Target, a dodecin domain-containing protein from the Patescibacteria group: MTIIKIRELIGVSEKSFEDALKNIVEHETGKGKNVTGAKVISQSVSVEDGKVREYKVNAKLAYLWKEE

Starting antibody Fv: VH: QVQLVQSGAEVKKPGASVKVSCKASGYTFTLYPINWMRQAPGQGLEWMGWIIIVFLLTTYADKFQGRVTFTLDTSISTAYMELSRLRSDDTAVYYCARMKNLGDTPVDTLYIWGQGTLVTVSS VL: DVVMTQSPLSLPVTLGQPASISCRSSQSLLDDDGNTLLHWYLQKPGQSPQLLIYLASNRASGVPDRFSGSGSGTDFTLKISRVEAEDVGVYYCMQQIQAPYTFGQGTKLEIK

The predicted pose of the binder on its target:
């Protein structure tokens, strides 16, 4: 029986939105959570002195709970 | 049966490259990351990095950044580790490994290991 | 990086006697969900590492009940209640709290 769990997380990066998403996928995977998909909900940035400082991705991560 | 089978031993000269294969069977290859470790003769285990196959995301330990590349051939459920500019201190047994959920815990652990591939670097 | 320190590094044991191996981490291995991300492996001569204990205290499938793990936070112990000849090899603790994953230096168990 396969169960898919969903958790909503915000990734942050000084480099890009793509890196922000990668950060949360890698963080969760490294702790033994089997992330098999991600859905981006929203993206935002912080701006200071006319420059983007942080890229933020709000995403729902899909986790495989039980394996084959 | 879930299984990781690695390519055979290799002898290389300094400056060359080596590509070790890790063939998976008994599960859906793309759903689980592949980790790579090595062990120099008489030494402990050292993590080299992983590839998160679903996302094609690689992470390399700082020591190997710039010399190691993880690649895949999903049509034959095989992961590869290529290490370039080999030195004598790269002589080691190289392992691939996959995590597995054990019990009903929410955390997968490194449970499934390949048999290891001895790479010898000598002049 | 998380530094994992094992002691002792060499452990000669008389057959049938208990053995104890210590592992200390440079930071807490407790995750936000309350799991302790510390595992123990045995590498028998000429073999790949095999999982013995996961999440500090759970025995992996097929591991005899003479093996037990304990500890939390930064201090962990693997115990063998009565050492048998098949227990010879090198024991490693490993942390999974963050990349790069790191292992202790290993404890070589020998029958004296």
């Amino acid at each position: 029986m396969t169960i898919i769990k969903i958790r909503e997380l915000i990734g942050v990066s000084e480099k890009s939105f793509e890196d922000a998403l990668k950060n949360i996928v890698e963080h969760e995977t490294g702790k033994g959570k089997n992330v098999t998909g991600a859905k981006v909900i929203s993206q935002s940035v912080s701006v200071e002195d006319g420059k983007v400082r942080e890229y933020k991705v709000n995403a729902k991560l899909a986790y495989l709970w039980k394996e084959e | 049966q879930v299984q990781l089978v690695q390519s055979g031993a290799e002898v290389k000269k300094p400056g060359a490259s080596v590509k070790v294969s890790c063939k998976a069977s008994g599960y859906t290859f793309t759903l689980y990351p592949i980790n790579w470790m090595r062990q120099a003769p008489g030494q402990g285990l050292e993590w080299m990095g992983w590839i998160i196959i679903v996302f094609l995301l690689t992470t390399y330990a700082d020591k190997f950044q710039g010399r190691v590349t993880f690649t895949l051939d999903t049509s034959i459920s095989t992961a590869y580790m290529e290490l370039s500019r080999l030195r004598s201190d790269d002589t080691a047994v190289y392992y691939c490994a996959r995590m597995k959920n054990l019990g009903d815990t929410p955390v997968d652990t490194l449970y499934i290991w390949g048999q290891g591939t001895l790479v010898t670097v000598s002049s | 990086d998380v530094v994992m320190t094992q002691s002792p590094l060499s452990l000669p044991v008389t057959l049938g006697q208990p053995a104890s191996i210590s592992c200390r981490s440079s930071q807490s291995l407790l995750d936000d969900d309350g799991n302790t991300l510390l595992h123990w492996y045995l590498q028998k001569p000429g073999q790949s590492p095999q999982l013995l204990i996961y999440l500090a205290s759970n025995r992996a499938s097929g591991v005899p009940d003479r093996f037990s793990g304990s500890g939390s936070g930064t201090d962990f112990t693997l115990k063998i209640s009565r050492v048998e000849a098949e227990d010879v090899g090198v024991y490693y603790c490993m942390q999974q709290i963050q990349a790069p994953y790191t292992f202790g230096q290993g404890t070589k168990l020998e029958i004296k």

The site covers the end of a target helix (Lys22 to Lys31), the following loop and strand (Gly32 to Ala38), and the C-terminal stretch (Leu64 to Glu68). Binder residues carry H: or L: for the heavy or light chain and are numbered sequentially along each; target residues have no prefix. Initially, CDR-H2 lies against the helix and strand, CDR-H1 and CDR-H3 meet the loop and C-terminal stretch, and the light chain reaches Gly30 to Lys33. All structures and binding effects here are inferred by computation, not observed.

## Step 1: CDR-H1 and CDR-H3

Would ordering H:P33D, H:D104Q and H:P106Q give me a better binder?

Result: No, the prediction is an equivalent binder. H:Pro106 rests against Trp65; glutamine keeps that contact, reaches Lys33 and Tyr63, and hydrogen-bonds to Lys5. The other two positions contribute little before or after. Meanwhile, H:Tyr32 loses its hydrogen bond to Glu67, so gains and losses may cancel. The starting design stays.

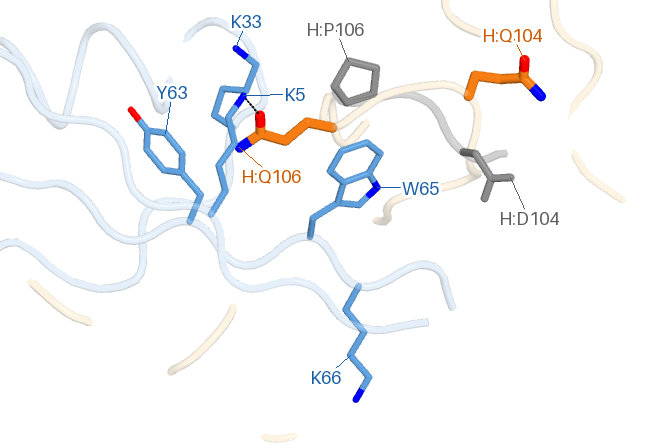
H:P106Q and H:D104Q, with old side chains gray, new ones orange, and target Lys5, Lys33, Tyr63, Trp65 and Lys66 blue. Dashes in these pictures mark polar contacts in a single prediction; the text counts only contacts that most of the models share.

## Step 2: CDR-L2 and CDR-L3

Could L:A60K, L:I97L and L:Y101S boost binding to the target?

Result: No, they likely reduce it sharply and are dropped. L:Tyr101 lies against Gly30 and hydrogen-bonds to its backbone, whereas L:Ile97 only grazes Lys31 and L:Ala60 has no lasting contact. The variant cannot be placed reliably on the target. Serine may be too short to reach Gly30, but its effect is not isolated.

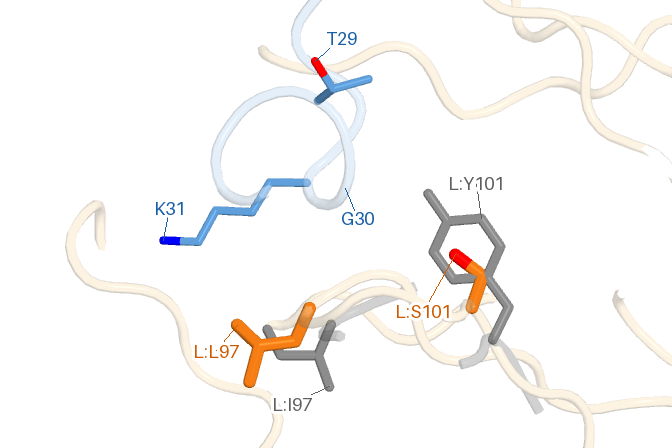
L:Y101S and L:I97L with target Thr29, Gly30 and Lys31.

## Step 3: Around Gly32

If the binder carried H:N101R, H:D108Q and L:Q96W, would binding get stronger?

Result: No, it is predicted to weaken greatly. H:Asp108 makes a backbone-to-backbone hydrogen bond with Gly32, L:Gln96 skims Gly30 to Gly32, and H:Asn101 has no stable target partner. Bulky tryptophan might crowd the helix end, but without a trustworthy model of the new complex the cause stays open. None is kept.

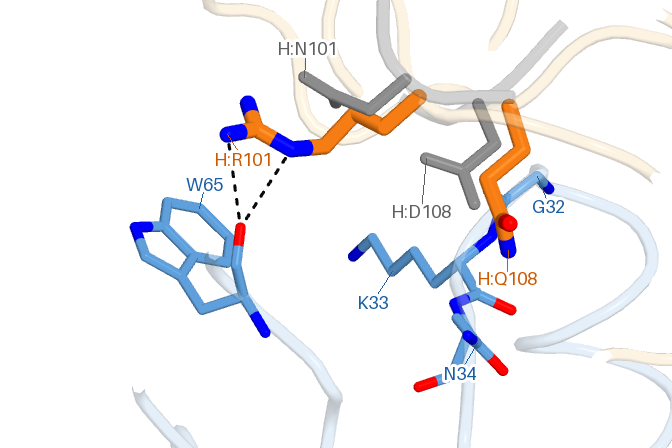
H:D108Q and H:N101R with target Gly32, Lys33, Asn34 and Trp65.

## Step 4: Charges in CDR-H3

Could you say whether H:R98N, H:D104I and H:V107D together are favourable for binding?

Result: No, they are computed to be strongly unfavourable and are set aside. The original residues make only glancing contacts: H:Arg98 with Glu67, H:Asp104 with Lys66, and H:Val107 with Lys31 to Lys33. No dependable binding arrangement emerges afterwards. Such light contacts do not explain the drop; the shape of CDR-H3 may be disturbed.

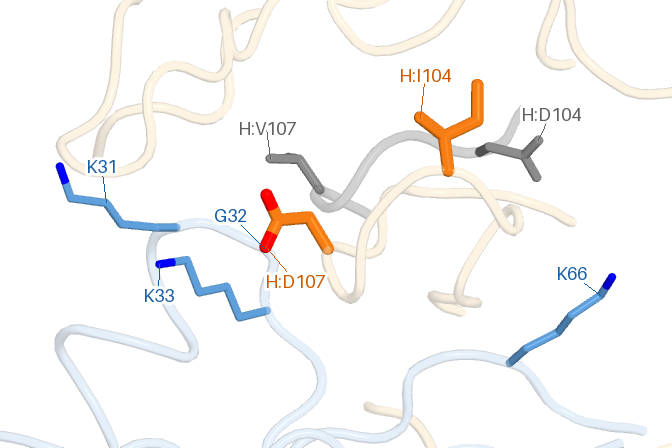
H:V107D and H:D104I with target Lys31, Gly32, Lys33 and Lys66.

## Step 5: Heavy positions 100 and 107

I'm considering the variant with H:K100R and H:V107I. Does it bind better or worse than the best design so far?

Result: Neither; predicted binding is about the same. Arginine forms a salt bridge with Glu68 that H:Lys100 lacks, and the larger isoleucine settles against Lys33, which valine only brushes. H:Leu31 loses contact with Thr36. The added contacts bring no net benefit, so the starting design stays.

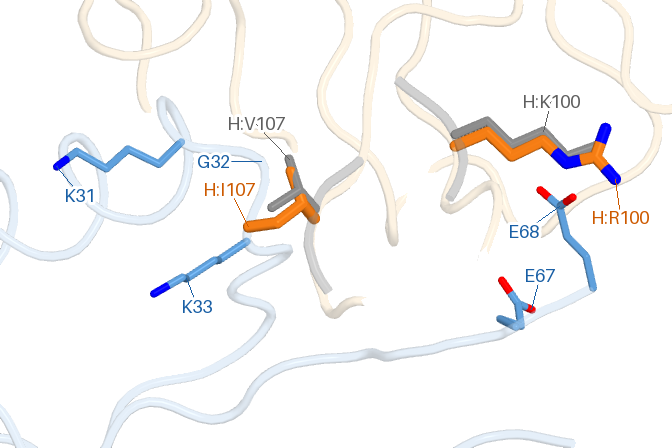
H:V107I and H:K100R with target Lys31 to Lys33, Glu67 and Glu68.

## Step 6: Light position 101

Would ordering L:Y101E give me a better binder than I have now?

Result: No, a much worse one is predicted, so tyrosine stays. Its ring contact and hydrogen bond with Gly30 give way to a complex too uncertain to interpret. A helix's C-terminal end exposes backbone carbonyl oxygens, which suit hydrogen-bond donors. Negatively charged glutamate cannot donate and is probably repelled there.

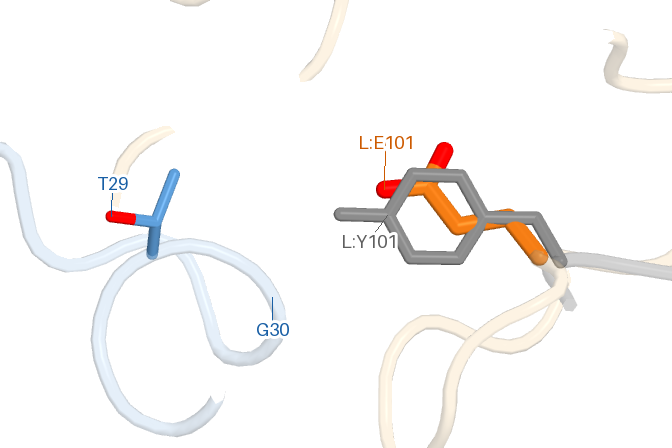
L:Y101E with target Thr29 and Gly30.

## Step 7: Heavy position 104

Could H:D104K boost the binder's hold on the target?

Result: Yes, it likely boosts binding, and it is carried forward. H:Asp104 grazes Lys66, while the lysine has no lasting target contact. Elsewhere, H:Lys100 meets Glu68, but H:Tyr32 lets go of Glu67 and H:Leu31 of Thr36. These contacts do not explain the gain. A more positive CDR-H3 may suit the target's acidic tail at a distance.

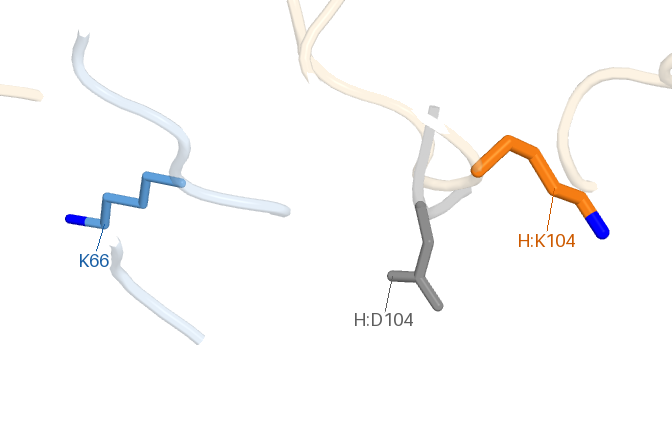
H:D104K with target Lys66.

## Step 8: Along CDR-H3

If the binder also carried H:N101K, H:V107I and H:D108Y, would binding get stronger?

Result: Yes, it is expected to strengthen. H:Asn101 hydrogen-bonds to Trp65 in the best design so far; the longer lysine lies against Trp65 and forms a salt bridge with Glu67. H:Ile107 contacts Lys33, as valine now does. H:Tyr108 retains aspartate's backbone bond to Gly32, adding contact with Asn34 and hydrogen bonds to the backbone of Leu64 and Lys66.

Lysine and tyrosine plausibly help by reaching the C-terminal stretch, though no replacement is isolated. All three are carried forward.

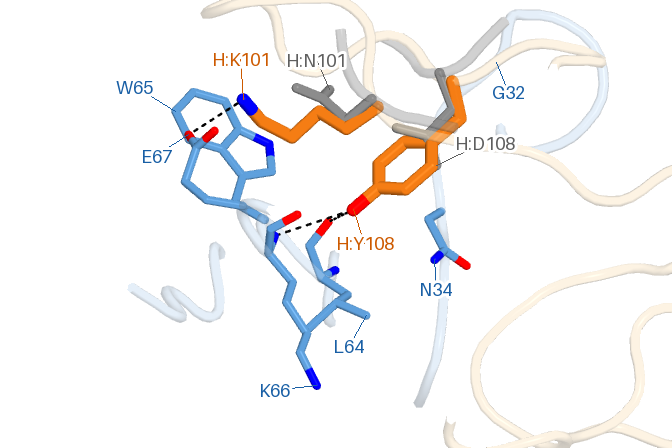
H:D108Y and H:N101K with target Gly32, Asn34 and Leu64 to Glu67.

## Step 9: Heavy position 100

Is H:K100G a favourable change for binding the target?

Result: No, it is modelled as highly unfavourable and is discarded. Lysine only brushes Glu68, and glycine has no lasting contact. Elsewhere, H:Leu31 loses Leu64 and H:Trp50 loses Thr29, although other contacts appear. The direct loss seems too small to explain the result; glycine may loosen CDR-H3, and it also removes a positive charge near the acidic tail.

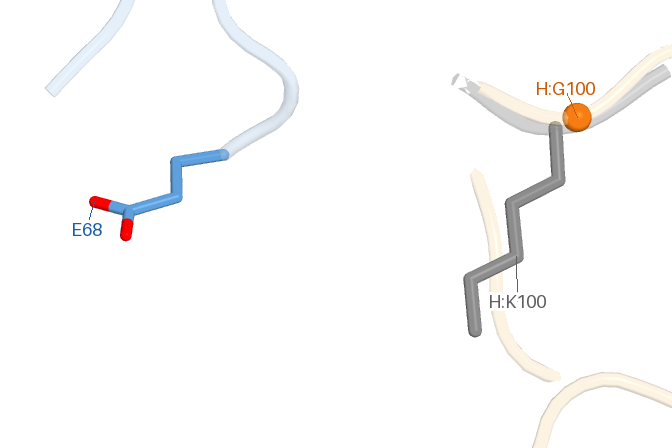
H:K100G with target Glu68.

## Step 10: Two heavy-chain aromatics

Before I order H:F55I with H:Y108W, does this variant bind better or worse than the best design so far?

Result: Worse; predicted binding drops steeply. H:Phe55 spans Val25 and Val35 to Ala38, a patch that the smaller, branched isoleucine hardly reaches. Tryptophan keeps the Gly32 backbone bond and makes broad contact, but lacks tyrosine's hydrogen bonds to Leu64 and Lys66. Either loss could matter, and neither replacement is kept.

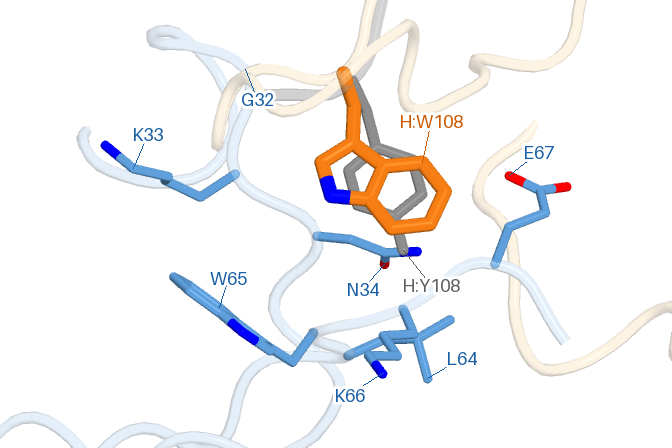
H:Y108W with target Gly32 to Asn34 and Leu64 to Glu67.

## Step 11: Heavy position 108

Would ordering H:Y108L give me a better binder?

Result: No, the prediction is a worse binder. Leucine preserves the Gly32 backbone bond and the Asn34 contact, but its side chain cannot hydrogen-bond to Leu64 or Lys66. H:Tyr32 also loses contact with Leu64. This single replacement suggests that tyrosine's reach and hydroxyl add something beyond hydrophobic bulk. Tyrosine stays.

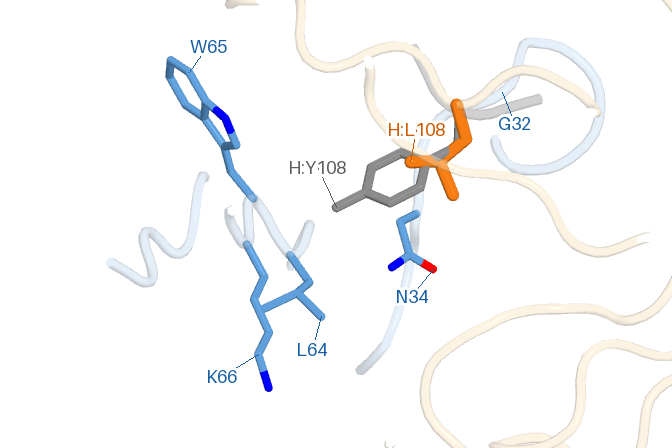
H:Y108L with target Gly32, Asn34 and Leu64 to Lys66.

## Step 12: Rings beside the helix

Could H:W50S and L:Y101F boost binding?

Result: No, they likely reduce it greatly and are not kept. H:Trp50 covers Glu26, Thr29 and Gly30, contacts that little serine gives up. Phenylalanine still rests against Gly30 but, lacking the hydroxyl, loses L:Tyr101's hydrogen bonds to the Thr29 and Gly30 backbone. Both replacements remove contacts at the same helix end, and their effects cannot be separated.

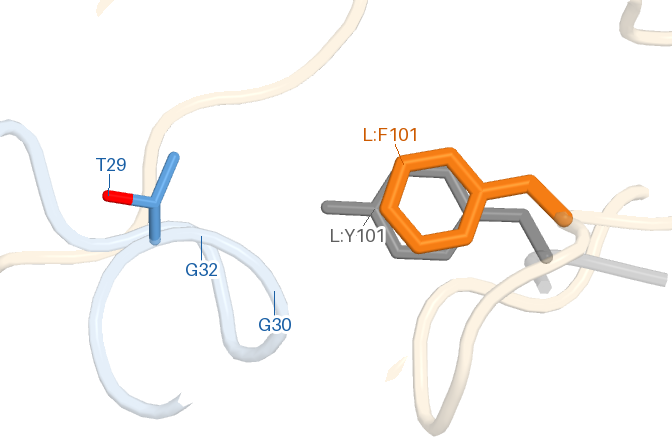
L:Y101F with target Thr29, Gly30 and Gly32.

## Step 13: Three binder loops

If the binder carried H:Y32L, H:T59N and L:D33Y, would binding get stronger?

Result: No, it is expected to weaken severely. Beforehand, H:Tyr32 leans on Leu64, H:Thr59 hydrogen-bonds to Glu26, and L:Asp33 forms a salt bridge with Lys33. Neutral tyrosine cannot preserve that charge pair, but the variant's placement is too uncertain to show which change matters. All three are dropped.

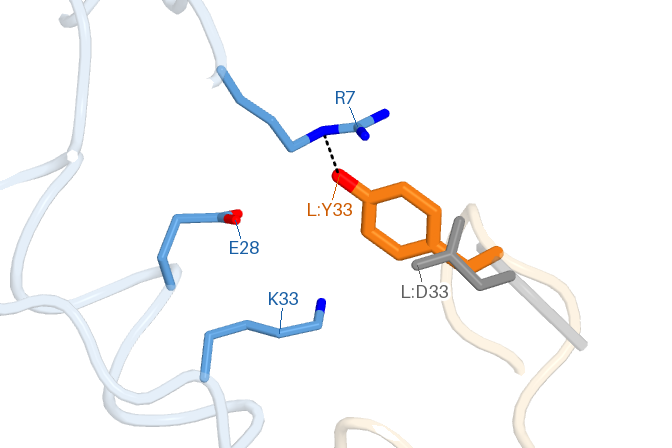
L:D33Y with target Arg7, Glu28 and Lys33.

## Step 14: Three tyrosines

Could you say whether combining H:Y32P, H:Y108P and L:Y101H favours binding?

Result: No, the combination is predicted to be very unfavourable and is left behind. H:Tyr32 contacts Leu64, while H:Tyr108 and L:Tyr101 hydrogen-bond to the target backbone. No credible complex is modelled afterwards. Proline lacks a backbone NH and may distort both heavy-chain loops, while histidine has less reach than tyrosine; any of these could contribute.

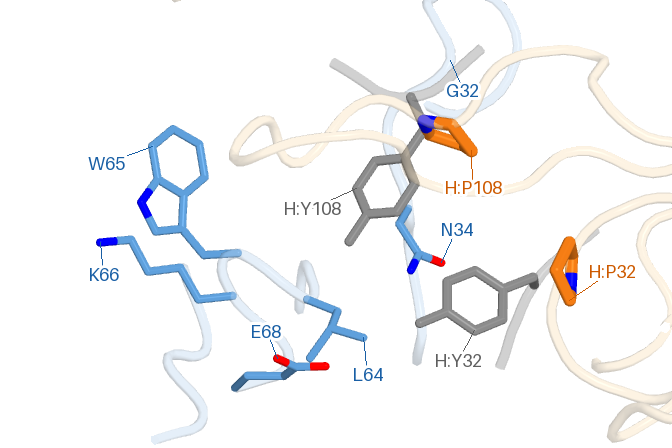
H:Y108P and H:Y32P with target Gly32, Asn34, Leu64 to Lys66 and Glu68.

## Step 15: A pair in CDR-L3

I'm deciding whether to order L:Q96N with L:Y101R. Does it bind better or worse than the best design so far?

Result: Better; predicted binding improves, and both replacements are kept. Arginine reproduces tyrosine's Gly30 contact and hydrogen bonds to the Thr29 and Gly30 backbone. A long, positive donor plausibly suits this helix end. L:Asn96, like glutamine, only skims Gly30 to Gly32.

Nearby, a salt bridge from L:Asp32 to Lys31 replaces that from L:Asp33 to Lys33, and a backbone bond from L:Gln98 to Gly30 replaces that from L:Ile97 to Lys31. Neither replacement can be credited alone.

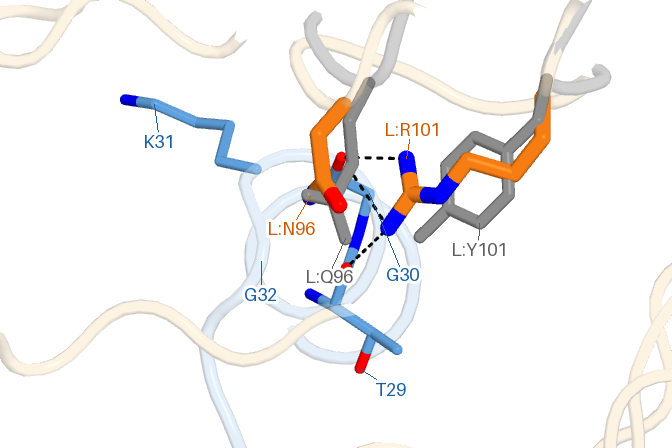
L:Y101R and L:Q96N with target Thr29 to Gly32.

## What this target wants

The overall best design carries H:N101K, H:D104K, H:V107I, H:D108Y, L:Q96N and L:Y101R. It is predicted to bind far better than the start, with a confidently modelled interface.

Its sequence: VH: QVQLVQSGAEVKKPGASVKVSCKASGYTFTLYPINWMRQAPGQGLEWMGWIIIVFLLTTYADKFQGRVTFTLDTSISTAYMELSRLRSDDTAVYYCARMKKLGKTPIYTLYIWGQGTLVTVSS VL: DVVMTQSPLSLPVTLGQPASISCRSSQSLLDDDGNTLLHWYLQKPGQSPQLLIYLASNRASGVPDRFSGSGSGTDFTLKISRVEAEDVGVYYCMQNIQAPRTFGQGTKLEIK

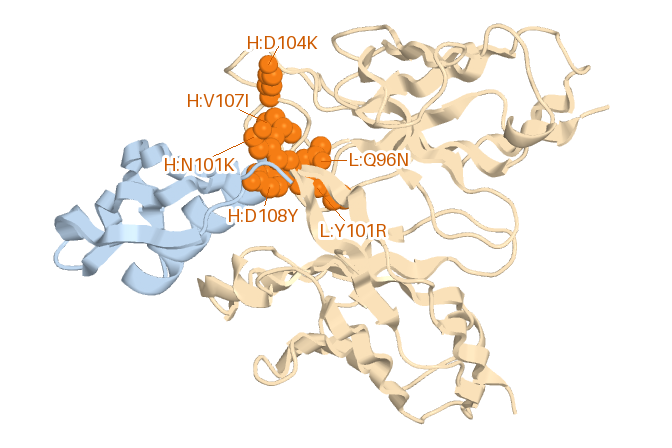
The whole final complex, with the target pale blue, the binder pale orange and side chains that differ from the start as orange spheres.

The predictions favour large aromatics against the helix and strand, with H:Trp50 over Thr29 and Gly30 and H:Phe55 across Val25 and Val35 to Ala38, although neither is tested alone. They also favour long side chains that hydrogen-bond to the target backbone: tyrosine at H:108, and arginine or tyrosine at L:101, the arginine tested only alongside L:Asn96. A positive CDR-H3 appears to suit the acidic tail, with H:Lys101 pairing with Glu67, H:Arg98 with Glu68, and lysines at H:100 and H:104 helping despite little direct contact.

The predictions argue against glutamate at L:101, glycine at H:100 and leucine at H:108. With less certainty about individual causes, they also discourage shrinking the CDR-H2 aromatics or replacing contacting tyrosines with proline.